Substitutions in a minibinder against the valyl-tRNA synthetase modifier

Target, the valyl-tRNA synthetase modifier: MKKLFAVLILAAISTQSFAMRNSMCEAKQDQREYDNCYNLAINGGMTRMKGNYSRIMSSSNVPQNEKDVIPKFHKKWLKEVEKQCGNDSVCFYDNLSDRNMEIERYMVKYNLTPM

Starting minibinder, 94 residues: MRKISLKEFALIVLDTIEEVLKERPDIKDEFELQDFVGKKLLEKMKEQPPDAPPEIIRNFYYDYFDYLSGIGIVALENGKPPEEFEKAKREVKE

This is the structural model for those sequences.
């Protein structure tokens, strides 16, 4: 029993595809529901990203020189993701989830609450 | 302090989004929706924290939060919760 739980937990954490994928969406058995799930998750994740950025930009805790470069880095990130993923919503969500985790670690560094 | 499973946590996230949509029909902004839901979830988690390692809770939370808040955003746009709320509740219970 302990070995099985440890294997299941490690598999859930350590696989890049699983860790970056949406577990709600991966449980869908129908392709249309699967695709729609990722579109909804992207909508929610993009909204969370914008909220995270808004909190960063409005905070006196974050140095102005770092705030000044954020829009440029965001545009660069978005272009790279669009080039990498094209119309692949799963690919886009993977990148979006990763980016939000990076932004939220940055926010915690400056004592900001992530969305 | 009673701890909850990740499945129970997912239901609490979905219920919390539905509660906010019902209690705050004045919310018209997706950022405000996510912010209010997040604050309400933090209050609930103090009472019933998930029984899992923090990194697993965090990843699992964001998987559910992104999907379910996306449903909530569509509900704001349409003025009512989409059918996907009830479907998501059934799927989580299974």
């Amino acid at each position: 029993m302990k070995k099985l739980f440890a294997v299941l937990i490690l598999a859930a954490i350590s696989t890049q595809s699983f860790a970056m994928r949406n577990s709600m969406c991966e449980a869908k058995q129908d392709q249309r529901e699967y695709d729609n799930c990722y579109n909804l998750a992207i909508n929610g994740g993009m909204t969370r990203m914008k909220g995270n950025y808004s909190r960063i930009m409005s905070s006196s805790n974050v140095p102005q020189n770092e705030k000044d470069v954020i829009p440029k880095f965001h545009k660069k990130w978005l272009k790279e993701v669009e080039k990498q993923c094209g119309n692949d919503s799963v690919c886009f969500y993977d990148n979006l989830s990763d980016r939000n985790m990076e932004i939220e670690r940055y926010m915690v560094k400056y004592n900001l609450t992530p969305m | 302090m009673r701890k909850i499973s990740l499945k129970e946590f997912a239901l609490i996230v979905l219920d919390t989004i539905e509660e906010v949509l019902k209690e705050r029909p004045d919310i018209k902004d997706e950022f405000e929706l996510q912010d209010f839901v997040g604050k309400k979830l933090l209050e609930k988690m103090k009472e019933q924290p998930p029984d899992a390692p923090p990194e697993i809770i965090r990843n699992f939370y964001y998987d559910y939060f992104d999907y379910l808040s996306g449903i909530g955003i569509v509900a704001l746009e349409n003025g009512k919760p989409p059918e996907e709320f009830e479907k998501a509740k059934r799927e989580v219970k299974e």

The site is largely helical. At its center, target G44 and G45 leave room for a close approach beside R48 and Y93. Target M24, C37 and L40 offer a nonpolar patch, and target K28, E33, K50, R55 and E104 supply charges. The binder meets this surface with helices 2, 3 and 4.

All structures and binding outcomes here are computed predictions, and none is measured experimentally. Each candidate is made from, and compared with, the best design so far, called the template. Residues belong to the binder unless labelled as the target's.

1. G70E/A88M replaces G70, which lightly touches target L40, N43 and G44, and A88, which grazes target M24. Predicted recognition of the target is poorer than in the template. No reliable pose emerges. Larger side chains may crowd these close approaches, though neither substitution is tested alone.

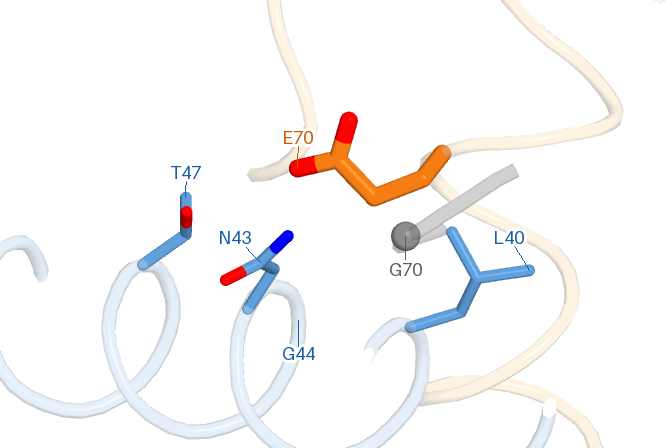
G70E beside target L40, N43, G44 and T47, with the old side chain gray, the new one orange and target residues blue. In every panel, a dashed line is a polar contact in that particular model; some don't hold up in repeat predictions, and the text doesn't count them.

2. E30N/I56L changes E30 in helix 2, which rests against target T47, and I56 in helix 3, which has no steady target contact. In the prediction, this mutant looks like a wash. N30 still meets target T47 and L56 stays off the interface, suggesting that this packing needs no charge.

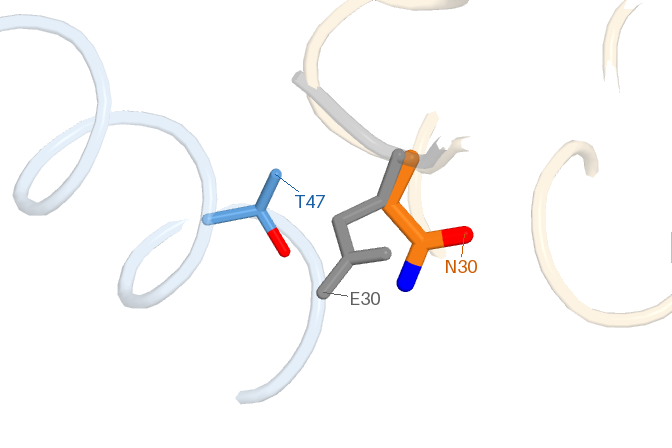
E30N beside target T47.

3. E30S/R58N alters the same neighbor of target T47, along with R58 in helix 3, which forms a salt bridge with target E104. The pair is predicted to leave complex formation about unchanged. S30 only brushes target T47, N58 makes no lasting contact, and K39 comes near the like charge of target R55. Both original contacts appear dispensable in this template.

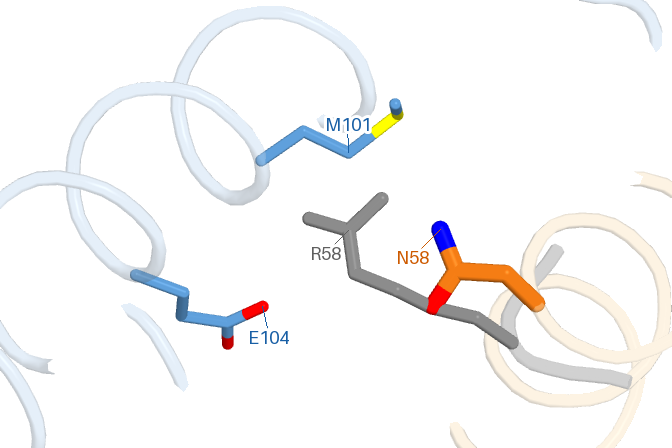
R58N with target M101 and E104.

4. E30L/D66Q/Y67I/V74Y reaches the center of the site. D66 pairs with target R48, hydrogen-bonds to target Y93 and lies against target A41 and G45. Y67 covers target M24, C37 and L40, while E30 meets target T47 and V74 grazes target L40. Modelled recognition is poorer, and the binder cannot be placed with confidence. Losing the aspartate's charge or the tyrosine's broad ring is a plausible cause, but the four effects cannot be separated.

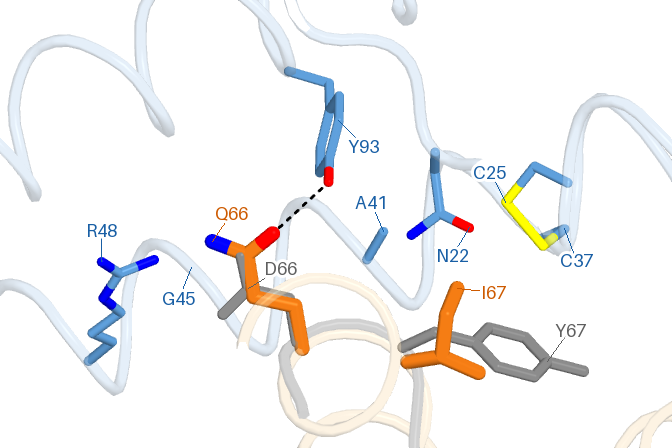
D66Q and Y67I with target C37, A41, G45, R48 and Y93.

5. Y62R/D63N changes neighbors in helix 3. Y62 lies against target R48 and hydrogen-bonds to target E104, while D63 hydrogen-bonds to target N22 and S23. The mutant looks like an improvement in predicted binding and becomes the template. R62 forms a salt bridge with target E104 and contacts target M101 and R48, and N63 keeps only the backbone bond to target N22. The new charge pair may outweigh repulsion from target R48, although D63N could also contribute.

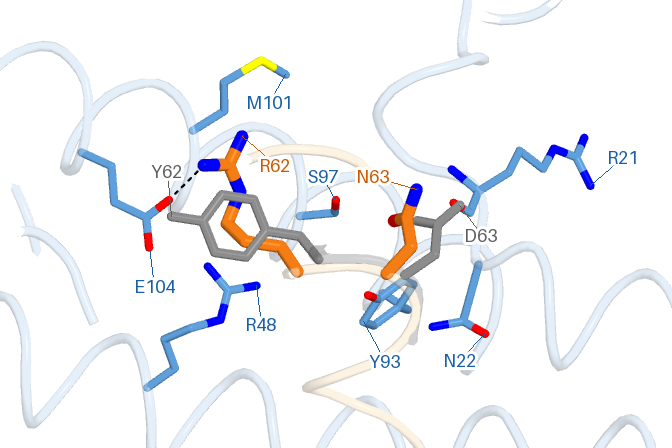
Y62R and D63N with target N22, R48, M101 and E104.

6. F31Q/Q34L/R62Y/A88L involves F31, against target G51; Q34, which hydrogen-bonds to the target backbone at G44 and R48; R62, paired with target E104; and A88, near target M24. Complex formation is expected to stay about the same. Q31 reaches target K50, G51 and M115, L34 keeps some packing without the hydrogen bonds, and L88 still just touches target M24. Y62 gives up the salt bridge and gains a backbone hydrogen bond with target Y93. Gains and losses may cancel.

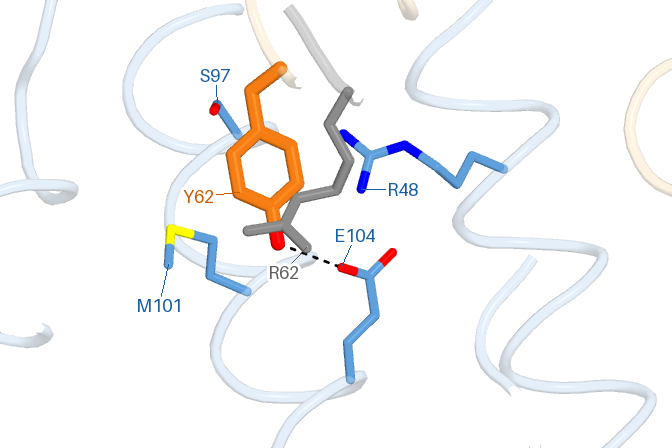
R62Y with target R48, S97, M101 and E104.

7. A52S adds a hydroxyl to a loop residue with no steady target contact. Predicted recognition is poorer than in the template. S52 also stays off the target, but the salt bridge from R62 to target E104 disappears. An indirect effect through the loop is possible, though local contacts offer no explanation.

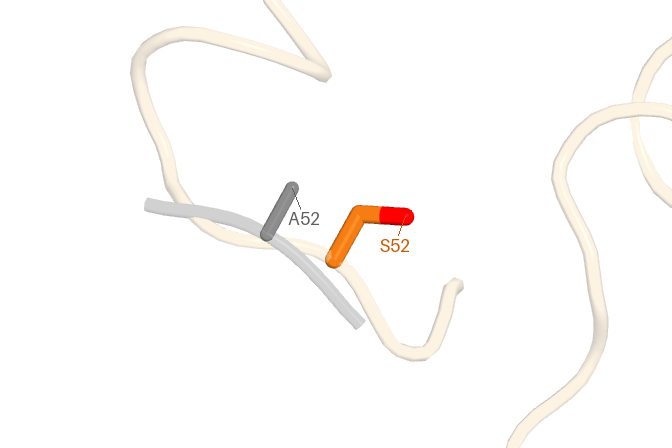
A52S, with no target residue close enough to be drawn.

8. Y61W enlarges a helix 3 aromatic residue that does not regularly touch the target. The computed result looks like a draw. W61 lies against target M115 and hydrogen-bonds to its backbone, and the pose shifts. F31 moves from target G51 to target T47 and K50, while R58 replaces R62 as the partner of target E104. The interface seems to exchange contacts without net gain.

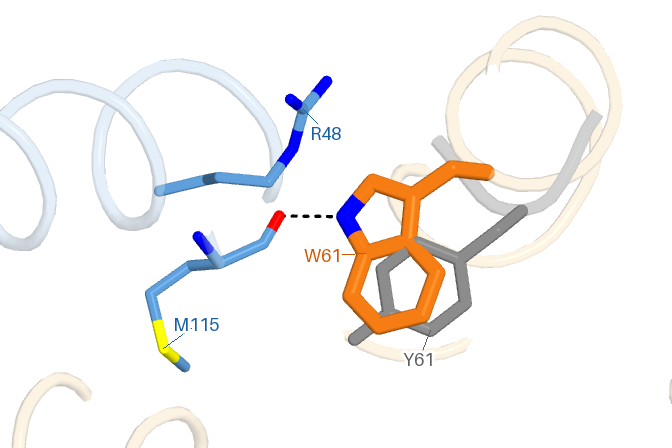
Y61W with target R48 and M115.

9. Q34K replaces the helix 2 glutamine that bonds to the target backbone and sits against target T47, R48 and M115. The substitution is predicted to disfavor complex formation, and no dependable pose is found. Since leucine is tolerated here in candidate 6, albeit with other changes, a positive charge beside target R48 may matter more than the lost hydrogen bonds.

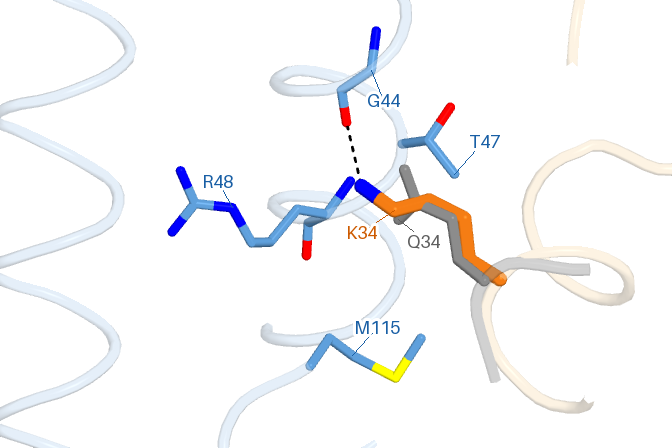
Q34K with target G44, T47, R48 and M115.

10. Y61F/Y67Q changes Y61, which lacks a steady contact, and Y67, which covers the nonpolar patch and in this template hydrogen-bonds to target K28. Modelled recognition is far poorer, and the binder's placement is uncertain. Glutamine probably cannot replace an aromatic ring over target M24, C37 and L40, though Y61F may share responsibility.

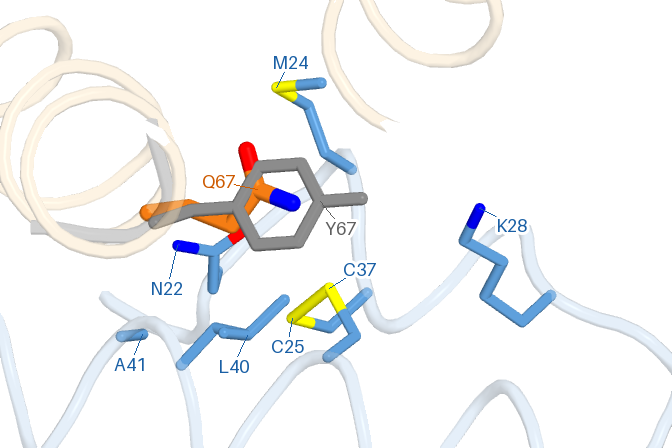
Y67Q with target M24, K28, C37 and L40.

11. E55W/E91R removes two salt-bridging glutamates, E55 in helix 3, paired with target R105, and E91 in helix 4, paired with target K28. This mutant looks like a step backward in predicted binding. It yields no trustworthy pose. Lost charge pairs and an arginine facing target K28 are both plausible causes.

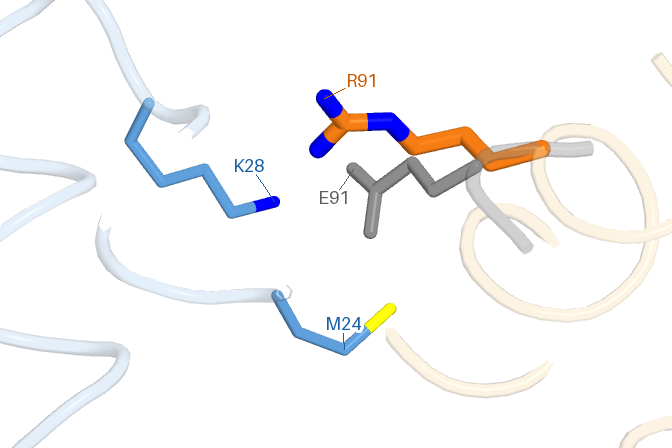
E91R with target M24 and K28.

12. F31V shrinks the helix 2 residue lying against target G51. It is predicted to favor complex formation strongly, and this candidate becomes the template. V31 only skims target T47, K50, G51 and M115, while neighboring E30 gains a salt bridge with target K50. Removing the bulky ring may let the helix settle so that these charges meet.

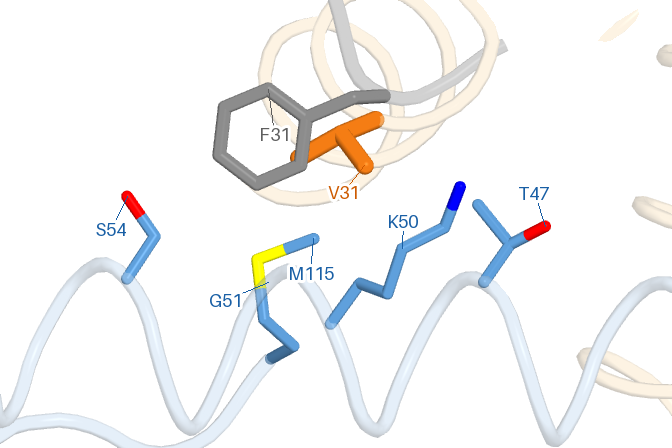
F31V with target T47, K50, G51 and M115.

13. D66T replaces the aspartate that lies over target A41, G44 and G45 and bonds to target R48 and Y93. Predicted recognition is far poorer than in the template. T66 touches only target G44, and the contacts of F65 with target R48 and of V92 with target M24 are lost too. This lone substitution suggests that the carboxylate anchors the interface in a way that neutral, branched threonine cannot.

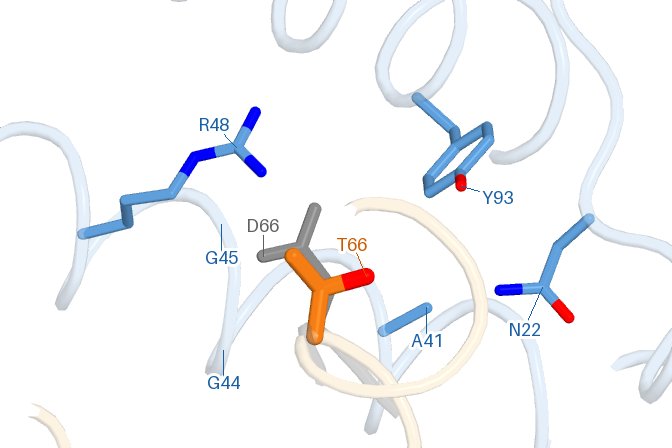
D66T with target A41, G44, G45, R48 and Y93.

14. I71H/E91P changes I71 in helix 3, which grazes target L40, and E91, which pairs with target K28 near the like charge of target E33. The mutant looks like a large step backward in modelled binding, with no well-defined pose. Proline removes the charge and may disturb helix 4, while histidine may suit position 71 poorly.

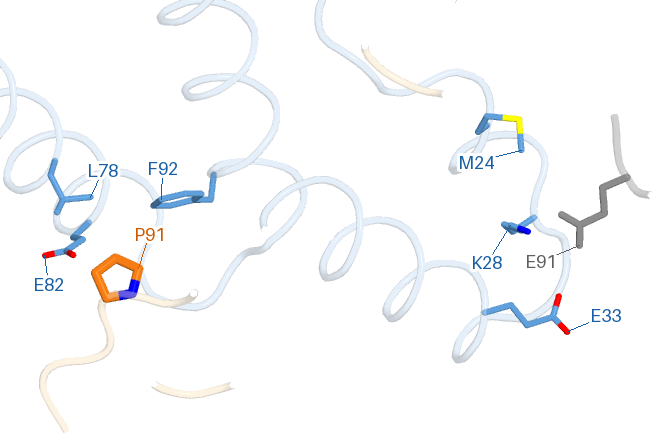
E91P, with the variant laid onto the earlier design's pose, near target M24, K28 and E33.

15. E30Q/R62F neutralizes E30, now paired with target K50, and R62, paired with target E104. Together they are predicted to disfavor complex formation strongly. No convincing arrangement of the complex results. Each position tolerates a neutral residue in earlier templates, so the cost may come from losing both salt bridges at once.

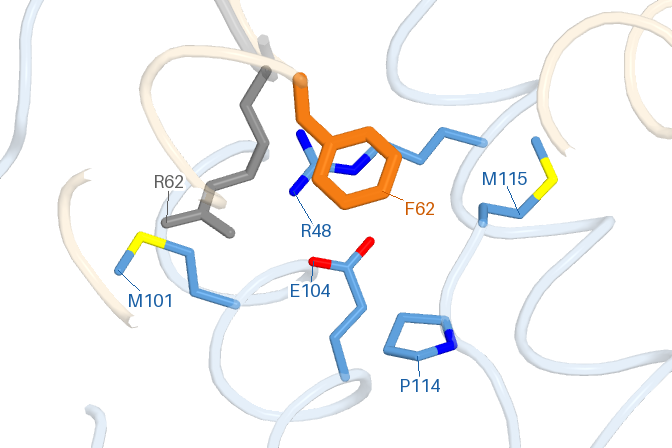
R62F with target R48, M101, E104 and M115.

16. V13I/V74S alters V13 in helix 1, which has no steady target contact, and V74 in helix 3, at the edge of target L40. Computed recognition improves, and both substitutions enter the template. I13 remains off the interface, S74 still grazes target L40, and I73 loses its contact with target N43. These contacts do not explain the gain.

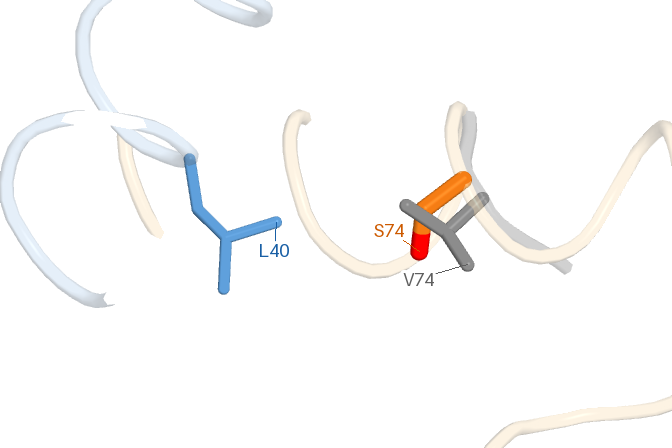
V74S beside target L40.

17. R58Q/D66F/I73Y/K87Y replaces the central D66 along with R58, now bonded to target E104 and M115; I73, against target T47; and K87, paired with target E33. Predicted binding looks much worse, and no pose is assigned with confidence. Three salt-bridging residues are gone, and a phenyl ring may not fit over the target glycines. D66F is a likely contributor given candidate 13, but it is not isolated.

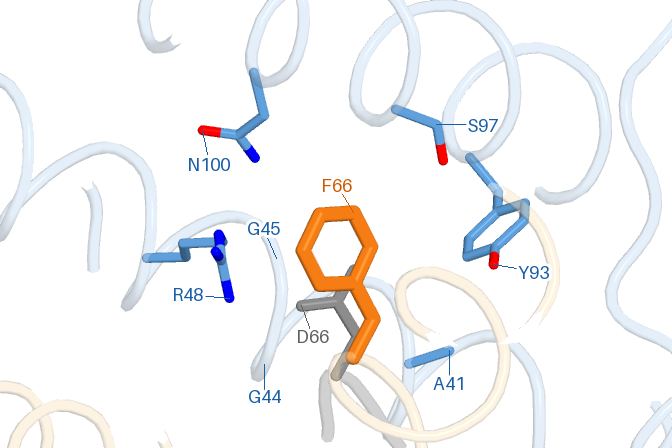
D66F with target G44, G45, R48 and Y93.

18. R24K/I27L/K80Y/E84P changes three loop residues without steady target contacts and E84 in helix 4, which brushes target N36. The set is expected to favor complex formation and is kept. None of the new residues steadily touches the target, so contacts leave the result unexplained. An effect on the binder's own shape or rigidity is possible.

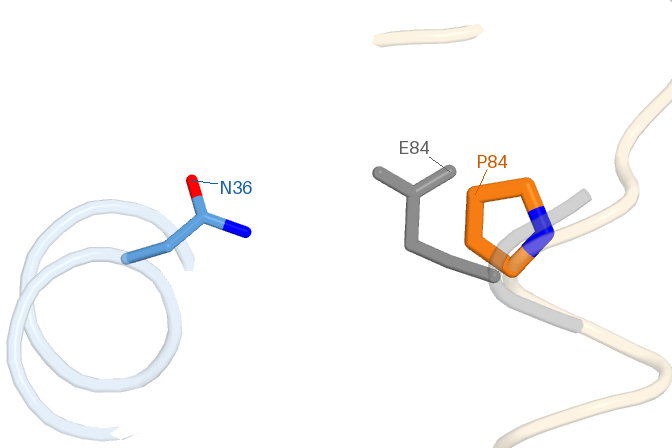
E84P near target N36.

Candidate 18 is the best design overall, with a confidently modelled interface and far better predicted binding than the starting design. It carries V13I/R24K/I27L/F31V/Y62R/D63N/V74S/K80Y/E84P.

Final sequence: MRKISLKEFALIILDTIEEVLKEKPDLKDEVELQDFVGKKLLEKMKEQPPDAPPEIIRNFYRNYFDYLSGIGISALENGYPPEPFEKAKREVKE

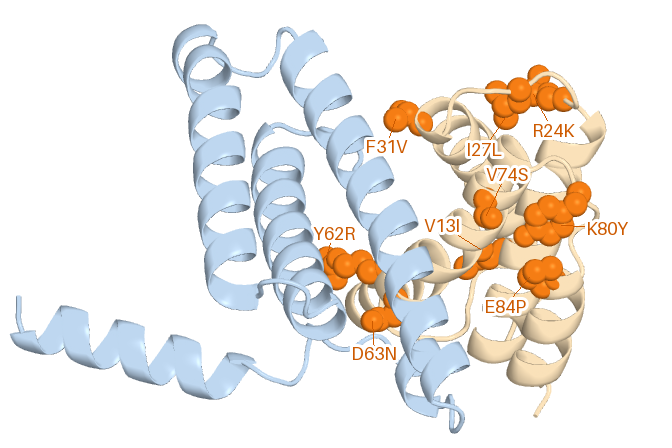
The final complex, with the target pale blue, the binder pale orange and side chains that differ from the start as orange spheres.

For this target, the predictions favor a binder centered on aspartate at position 66, lying over target G44 and G45 and bonding to target R48 and Y93. They prefer compact valine to phenylalanine at 31, and a neutral residue such as glutamine to lysine at 34. On the less direct evidence of combined substitutions, they favor tyrosine at 67 over the nonpolar patch and complementary charges around it: E30 toward target K50, R62 toward target E104 and E91 toward target K28. They argue against replacing D66, removing several salt bridges together, and possibly adding bulk at 70 or placing arginine or proline at 91. Residues away from the interface also shift predicted binding in either direction, so a position without contacts should not be assumed free to change.